The target is a DUF4926 domain-containing protein from Methylobacterium, possibly one domain of the full protein. Its binding site consists mainly of strands and loops, with a tryptophan among several charged side chains.

Target sequence: MSVVAAFARSSPGSPAEIRELDLVRLAVPVRSDAGQDVPAGAVGTVVGIWAGGSGFEVEFSEPFEALATVRSREISDHQPFHG

The binder is an antibody Fv, numbered sequentially along each chain.

Starting sequences: VH: EVQLVESGGGLVQPGGSLRLSCAASGFTSSSYTMNWVRQAPGKGLEWVGEIEPDILDYTTHYAESVKGRFTISRDDSKNSLYLQMNSLKTEDTAVYYCARYQRPYIVGRYSKRSKAPWGQGTTVTVSS VL: DIVMTQTPLSLSVTPGQPASISCKSSQSLLYSNGKNYLNWVLQKPGQSPQRLIYEASNRDSGVPDRFSGSGSGTDFTLKISRVEAEDVGVYYCMQNYTPLTFGQGTKLEIK

In silico complex, binder last:
């Protein structure tokens, strides 16, 4: 099952903490580091957490490869990493 | 291609003012800490100041030697940042570079923000 | 400010021989994410600075593998296993743990 498909089959509420390697879904479009708009609904992996919990560094592979800074308010869902 | 281009350098008298520009391309500059670094003739590299990314409210910090005289700002619509230099002194004579470097604002072993472009520099000469 | 101290300040090397540059910081550069916020920057004659090494030991894209960085905390080393004529210039260590500070630079020349 792909990362996107796994996230789509799980819809947890708003858990208290988003952690490294969690999957997150965008509530709104976000500008990538390369200047492209990552669309709402895109799912990415948290690869970093901004100090103080202000936001996240998120890596996407769909619809295209992108790295973006994502604020907590820009996330609709997340799925905890289980490893 | 990730690129930075400085402009606005020139000859100015002590006490004068000058505004430098740094145009970024190939990346969204508001997602990064952006720095001004200078190099006086025959000398090493000296940090001048920084502007933090949007997520940190574009907070600025300055070297003591320029604090109160220099101001960093930005224009998101042009993906550009600026250095306003006031009350210039002869010791401000240098090549001025903009450069991309982050401080450790991100906790996580998997962070991918590795590129560190420098511009080609713009020369400021302060002499009477 | 974190003070960065480089040794030596000048280095003259026969082509093909190794070179080593030391950098010491006045405070630890190791952050809680396990990364050292230490960079090595080369400024070749007549050029703008360019980074060679980030996070103490990671080579930038296009940097030859004869360059290697090592160290952690406060003590760092740049090594060039076999110096070539194109390696001439001034090498700076630079920390990005706090607002940037640079070492004094090490001028590498071929003898």
């Amino acid at each position: 099952m792909s990362v996107v498909a796994a996230f789509a089959r799980s819809s947890p509420g708003s858990p208290a903490e988003i952690r490294e390697l969690d999957l997150v879904r965008l509530a709104v479009p976000v500008r990538s580091d390369a200047g492209q708009d990552v669309p709402a609904g895109a799912v990415g992996t948290v690869v970093g957490i901004w100090a103080g919990g202000s936001g996240f560094e998120v890596e996407f592979s769909e619809p295209f490869e992108a790295l973006a800074t994502v604020r907590s308010r820009e996330i609709s869902d997340h799925q905890p990493f289980h490893g | 291609e990730v690129q930075l281009v400085e402009s606005g350098g020139g000859l100015v008298q002590p006490g004068g003012s000058l505004r430098l520009s740094c145009a970024a391309s190939g990346f969204t500059s508001s997602s990064y800490t952006m720095n001004w670094v200078r190099q006086a003739p025959g000398k090493g590299l000296e940090w001048v100041g920084e502007i933090e990314p949007d997520i940190l409210d574009y907070t600025t910090h300055y070297a003591e030697s320029v604090k109160g005289r220099f101001t960093i700002s930005r224009d998101d619509s042009k993906n550009s940042l600026y250095l306003q230099m006031n009350s210039l002194k002869t010791e401000d004579t240098a090549v001025y570079y903009c450069a991309r470097y982050q401080r450790p604002y991100i906790v996580g072993r998997y962070s991918k923000r590795s590129k560190a472009p420098w511009g080609q520099g713009t020369t400021v000469t302060v002499s009477s | 400010d974190i003070v960065m101290t480089q040794t030596p300040l000048s280095l003259s090397v026969t082509p093909g021989q190794p070179a080593s540059i030391s950098c010491k910081s006045s405070q630890s550069l190791l952050y809680s994410n396990g990364k050292n916020y230490l960079n090595w920057v080369l400024q070749k004659p007549g050029q703008s600075p360019q980074r060679l090494i980030y996070e103490a030991s990671n080579r930038d894209s296009g940097v030859p593998d004869r360059f290697s960085g090592s160290g952690s905390g406060t003590d760092f080393t740049l090594k060039i296993s076999r110096v070539e004529a194109e390696d001439v210039g001034v090498y700076y260590c630079m920390q990005n743990y706090t607002p940037l500070t640079f070492g004094q630079g090490t001028k590498l020349e071929i003898k």

All structures and binding effects described here come from computation rather than experiment.

At the start, the heavy chain makes the steady contacts. Its CDR-H1 loop meets target Asp33, CDR-H2 spans target Trp50 and Arg71, and CDR-H3 runs along target Val47 to Ala51. Each candidate is made from, and compared with, the reference, meaning the best design so far.

The first candidate combines heavy G108I and R113V, and computed binding goes down sharply. In CDR-H3, Gly108 only grazes the target, whereas Arg113 forms salt bridges with target Asp33 and Glu57 and a hydrogen bond with Thr69. The candidate cannot be placed reliably, so lost charge pairing and crowding at the former glycine are both only possible causes.

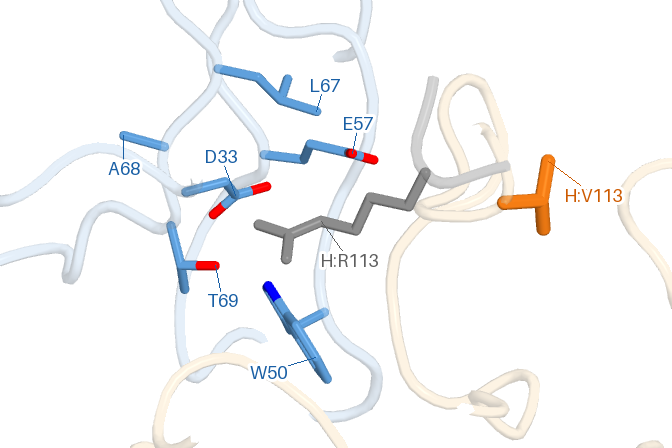
Heavy R113V is overlaid on the earlier pose near target Asp33, Glu57 and Thr69, with the old side chain gray, the new orange and target residues blue. Here and below, any dashes link polar atoms that lie close in one sampled model; only those that persist from model to model count as bonds in the text.

With heavy S31H and R113H, the antibody is predicted to bind more tightly. In CDR-H1, Ser31 scarcely reaches the target, but His31 packs against target Arg31, Ser32 and Thr69 and hydrogen-bonds to Asp33 and the Arg31 backbone. Heavy His113 gives up the arginine's contacts, while neighboring Lys112 takes over its partners and also rests against target Trp50. A fuller fit and this substitute charge may together explain the gain. Both changes enter the reference.

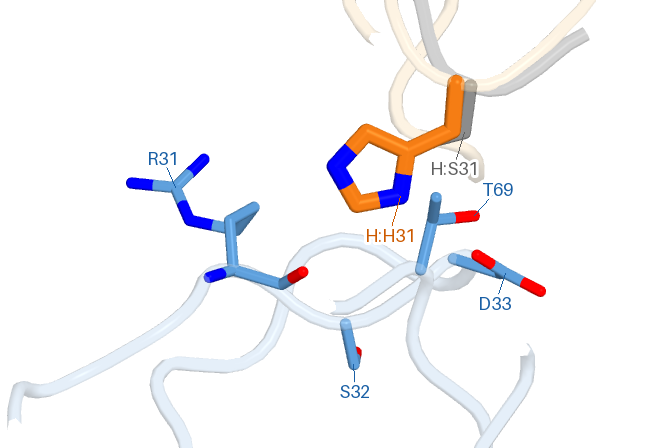
Heavy S31H is shown with target Arg31, Ser32, Asp33 and Thr69.

Heavy H31L with Y110I is expected to reduce affinity. Leu31 touches target Asp33 but cannot make histidine's side-chain hydrogen bonds. In CDR-H3, Ile110 keeps the tyrosine's packing against target Val47, Glu57 and Leu67 and adds a backbone hydrogen bond to Val47, making H31L the likelier cause.

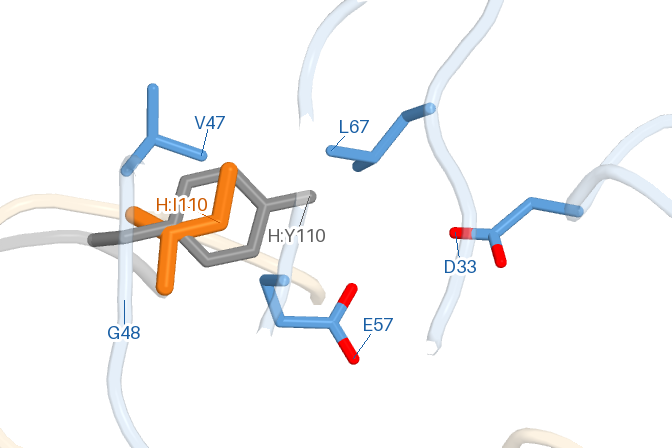
Heavy Y110I is shown with target Val47, Glu57 and Leu67.

Pairing heavy H31L with Y105L is expected to hurt greatly. In the reference, Tyr105 of CDR-H3 lies against target Trp50 and shares a backbone hydrogen bond with Ala51. No dependable binding geometry emerges, perhaps because an aromatic contact and the heavy His31 hydrogen bonds are removed together.

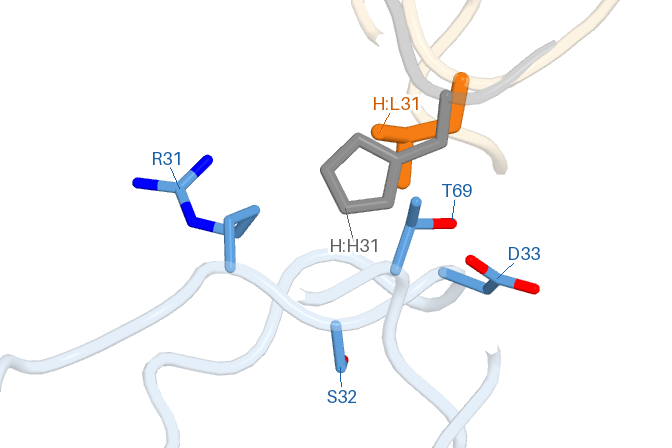
Heavy H31L appears beside target Arg31, Ser32, Asp33 and Thr69.

Heavy H31S and Q102P send computed binding far down. The first change removes the histidine's reach, and the second replaces a CDR-H3 glutamine that touches target Trp50. Proline may distort the loop by restricting its backbone, but the modelled complex is too uncertain to tell.

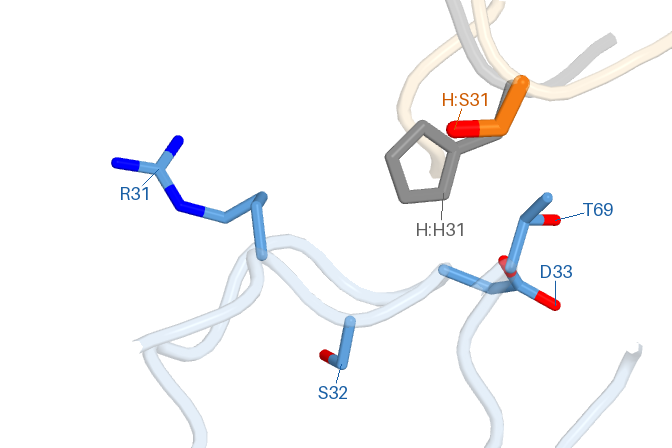
Heavy H31S appears beside target Arg31, Ser32, Asp33 and Thr69.

The candidate with heavy H31D and K112R is predicted to bind much more weakly, and its position on the target is unresolved. Heavy Asp31 could repel target Asp33. Arginine preserves the charge of Lys112, but its broader tip may fit poorly among target Asp33, Glu57 and Thr69.

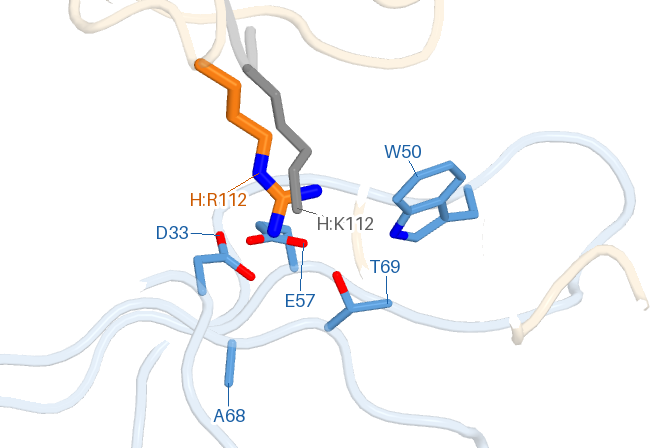
Heavy K112R is overlaid on the earlier pose near target Asp33, Trp50, Glu57 and Thr69.

With heavy D54E and Y110D, computed binding goes up. In CDR-H2, Glu54 keeps the aspartate's salt bridge and backbone hydrogen bond to target Arg71. Heavy Asp110 makes no lasting contact, abandoning target Val47, Glu57 and Leu67. Elsewhere, heavy Ile106 gains packing against target Glu57, and heavy Gln102 leaves target Trp50. These contacts do not clearly explain the improvement. Both changes are carried into the reference.

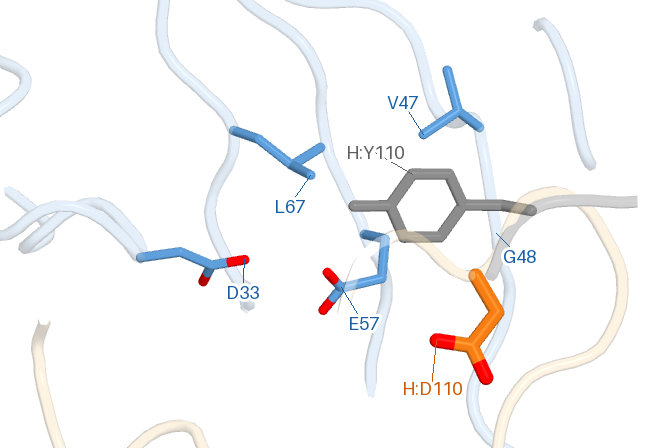
Heavy Y110D is shown with target Val47, Glu57 and Leu67.

Heavy T28M and I55L are expected to reduce affinity substantially. In CDR-H1, Met28 lacks the hydroxyl through which threonine bonds to the backbone of target Ser32 and Gly35. In CDR-H2, Leu55 keeps most of isoleucine's packing but loses target Ser54. The antibody also shifts, and the salt bridge from heavy Asp57 to target Arg71 breaks. Either change could be responsible.

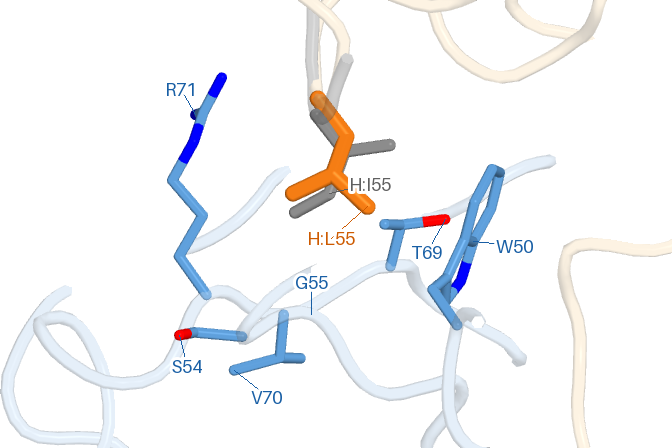
Heavy I55L is shown with target Trp50, Ser54, Gly55, Thr69 and Arg71.

When heavy H31L accompanies D57G, computed binding drops steeply. These changes remove the side chains that hydrogen-bond to target Arg31 and Asp33 and pair with Arg71. Weakening two loops at once may be why no trustworthy complex results.

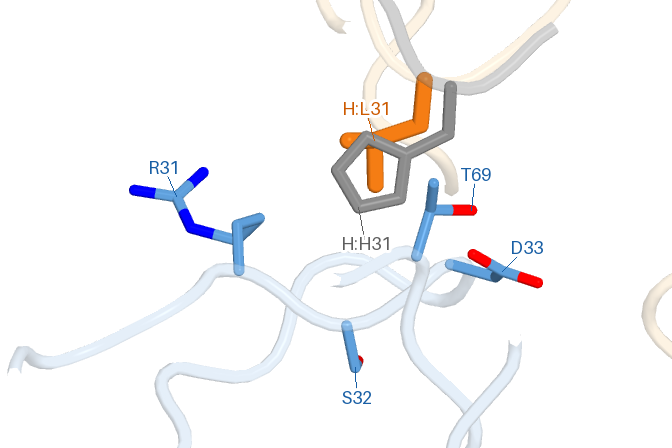
Heavy H31L is overlaid on the earlier pose near target Arg31, Ser32, Asp33 and Thr69.

Heavy I106R with R109L is expected to hurt severely. In the reference CDR-H3, Ile106 nestles against target Gly48, Trp50 and Glu57, while heavy Arg109 contacts target Val47 and forms a salt bridge with Glu59. The candidate has no reliable placement, plausibly because it puts charge into a packing position and removes it from an ion pair.

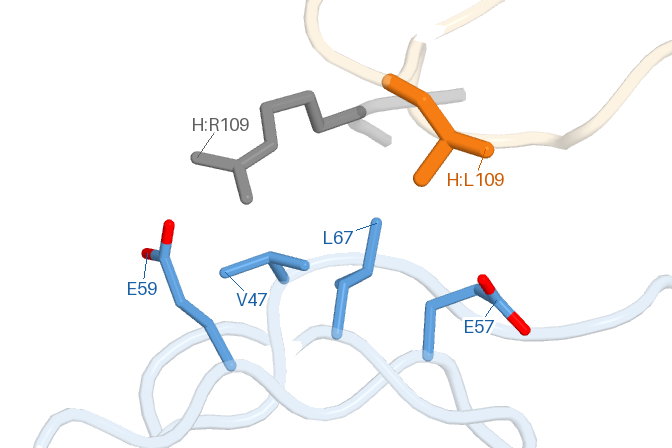
Heavy R109L is overlaid on the earlier pose near target Val47 and Glu59.

With heavy Y105F and I106G, the antibody is predicted to bind far more weakly. Phe105 takes up the isoleucine's packing partners but loses the backbone bond to target Ala51, and Gly106 hardly meets the target. Hydrogen bonds to target Arg31 and Arg71 also disappear. The loop seems to rearrange around the missing side chain at a cost to the wider interface.

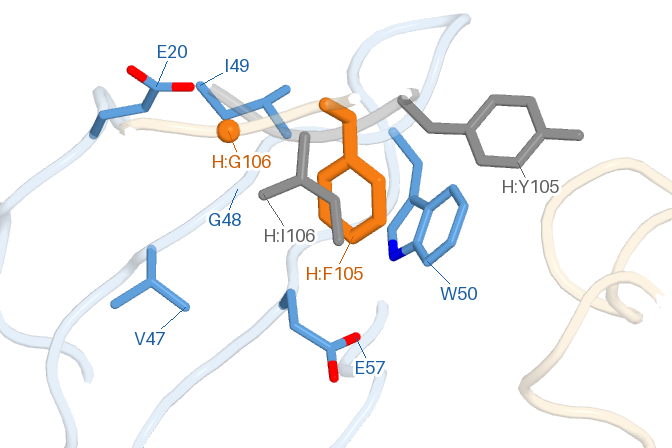
Heavy Y105F and I106G appear near target Gly48, Trp50 and Glu57, with the old binder overlaid on the new pose.

Heavy Y105L with I106G lowers computed binding greatly. Both original side chains lie against target Trp50, and leucine and glycine offer much less surface to cover it. That may account for the lack of a well-defined complex.

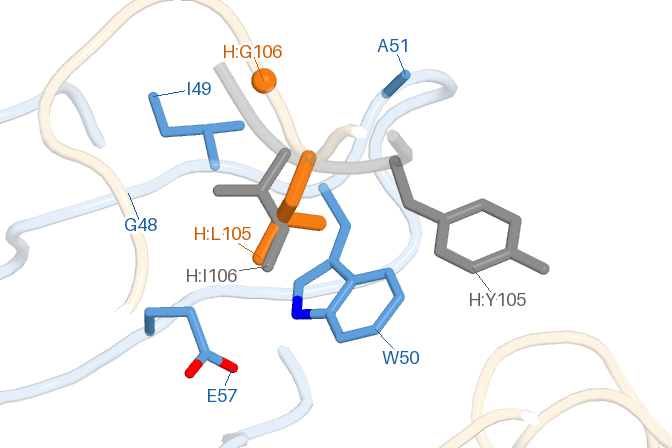
Heavy Y105L and I106G are overlaid on the earlier pose near target Gly48, Trp50 and Ala51.

Heavy Y105W and K112Y are expected to reduce affinity sharply, leaving the binding geometry uncertain. Tryptophan may be too bulky beside target Trp50, and tyrosine cannot replace lysine's salt bridges to target Asp33 and Glu57.

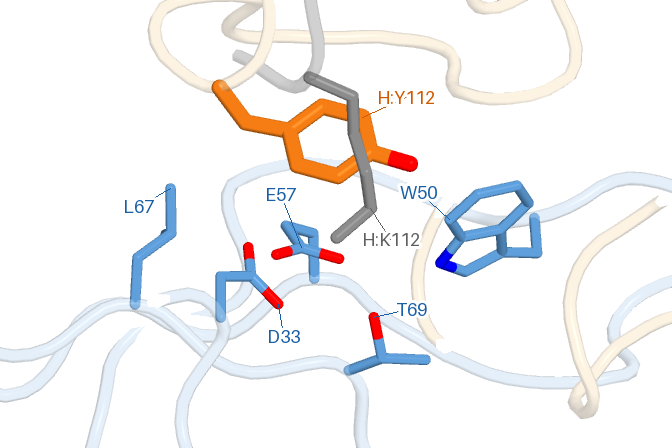
Heavy K112Y is shown with target Asp33, Trp50, Glu57 and Thr69.

For heavy F27Y with Y105H, computed binding goes down a long way. Phe27 in CDR-H1 only brushes target Asp33 and Ala34, so suspicion falls on placing a smaller, more polar ring beside target Trp50. Without a credible model of the complex, however, neither change can be cleared.

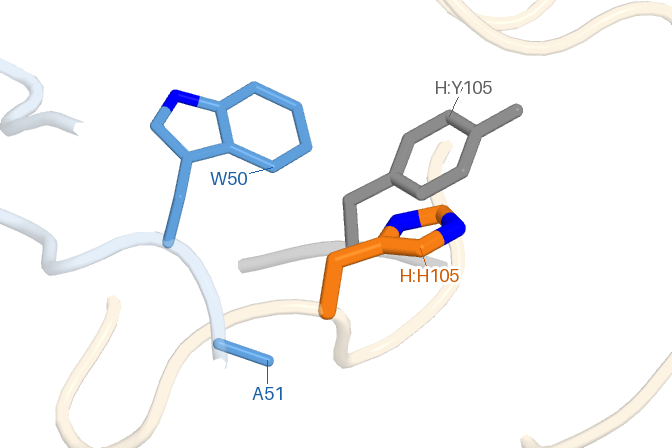
Heavy Y105H appears beside target Trp50 and Ala51.

Combining heavy S111W with light Y31I is expected to hurt considerably. In CDR-H3, Trp111 trades serine's glancing contact with target Leu67 for one with Val47, and heavy Lys112 loses its hydrogen bond to target Thr69. Light position 31, in CDR-L1, has no persistent target contact before or after. The bulky ring may disturb CDR-H3, though the contacts explain little of so large a loss.

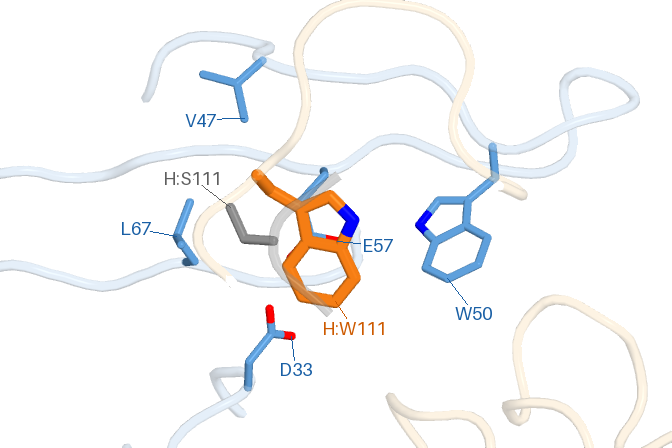
Heavy S111W is shown with target Val47, Glu57 and Leu67.

The candidate carrying heavy R109S and K112Y is predicted to bind much more weakly. Ser109 hydrogen-bonds to target Glu20 in place of arginine's contacts with Val47 and Glu59, and heavy Tyr112 disengages. Losing salt bridges to target Asp33, Glu57 and Glu59 is the likely cost.

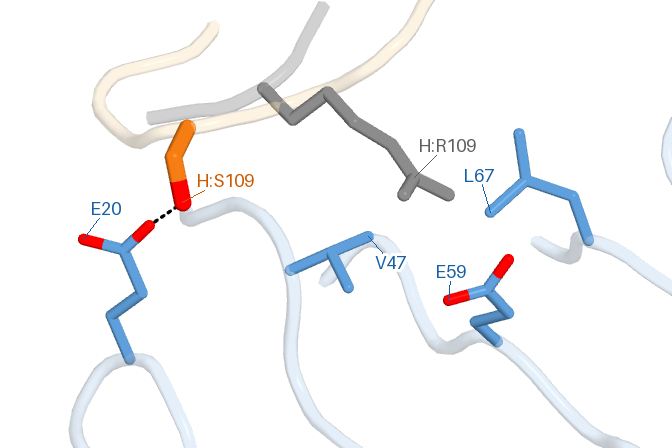
Heavy R109S is shown with target Glu20, Val47, Glu59 and Leu67.

The best design overall carries heavy S31H, D54E, Y110D and R113H. It is predicted to bind far more tightly than the start, with moderate confidence in its modelled interface.

Final sequences: VH: EVQLVESGGGLVQPGGSLRLSCAASGFTSSHYTMNWVRQAPGKGLEWVGEIEPEILDYTTHYAESVKGRFTISRDDSKNSLYLQMNSLKTEDTAVYYCARYQRPYIVGRDSKHSKAPWGQGTTVTVSS VL: DIVMTQTPLSLSVTPGQPASISCKSSQSLLYSNGKNYLNWVLQKPGQSPQRLIYEASNRDSGVPDRFSGSGSGTDFTLKISRVEAEDVGVYYCMQNYTPLTFGQGTKLEIK

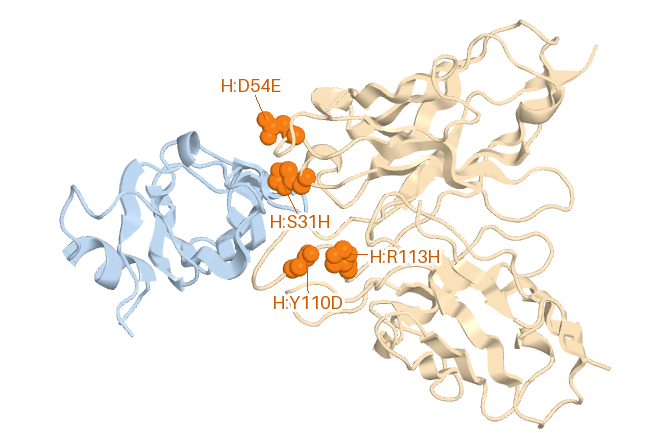
The final complex shows the target in pale blue and the binder in pale orange, with side chains that differ from the start as orange spheres.

For this target, the predictions favor nonpolar packing around its Trp50, flanked by hydrogen bonds and matched charges. Heavy Pro53, Ile55, Leu56, Tyr105 and Ile106 supply the packing, while the CDR-H3 backbone bonds to target Val47, Ile49 and Ala51. Polar heavy Thr28 and His31 suit the stretch around target Asp33. Positive side chains at heavy 109 and 112 meet the target's acidic residues, and negative ones at heavy 54 and 57 meet its Arg71. Heavy 110 and 113 need not make steady contact.

The predictions disfavor stripping hydrogen-bonding groups from CDR-H1, replacing heavy Tyr105 or Ile106, and neutralizing heavy Arg109 or Lys112. Even conservative swaps at the interface deserve caution. Because every candidate pairs two changes, these preferences for individual positions remain inferences.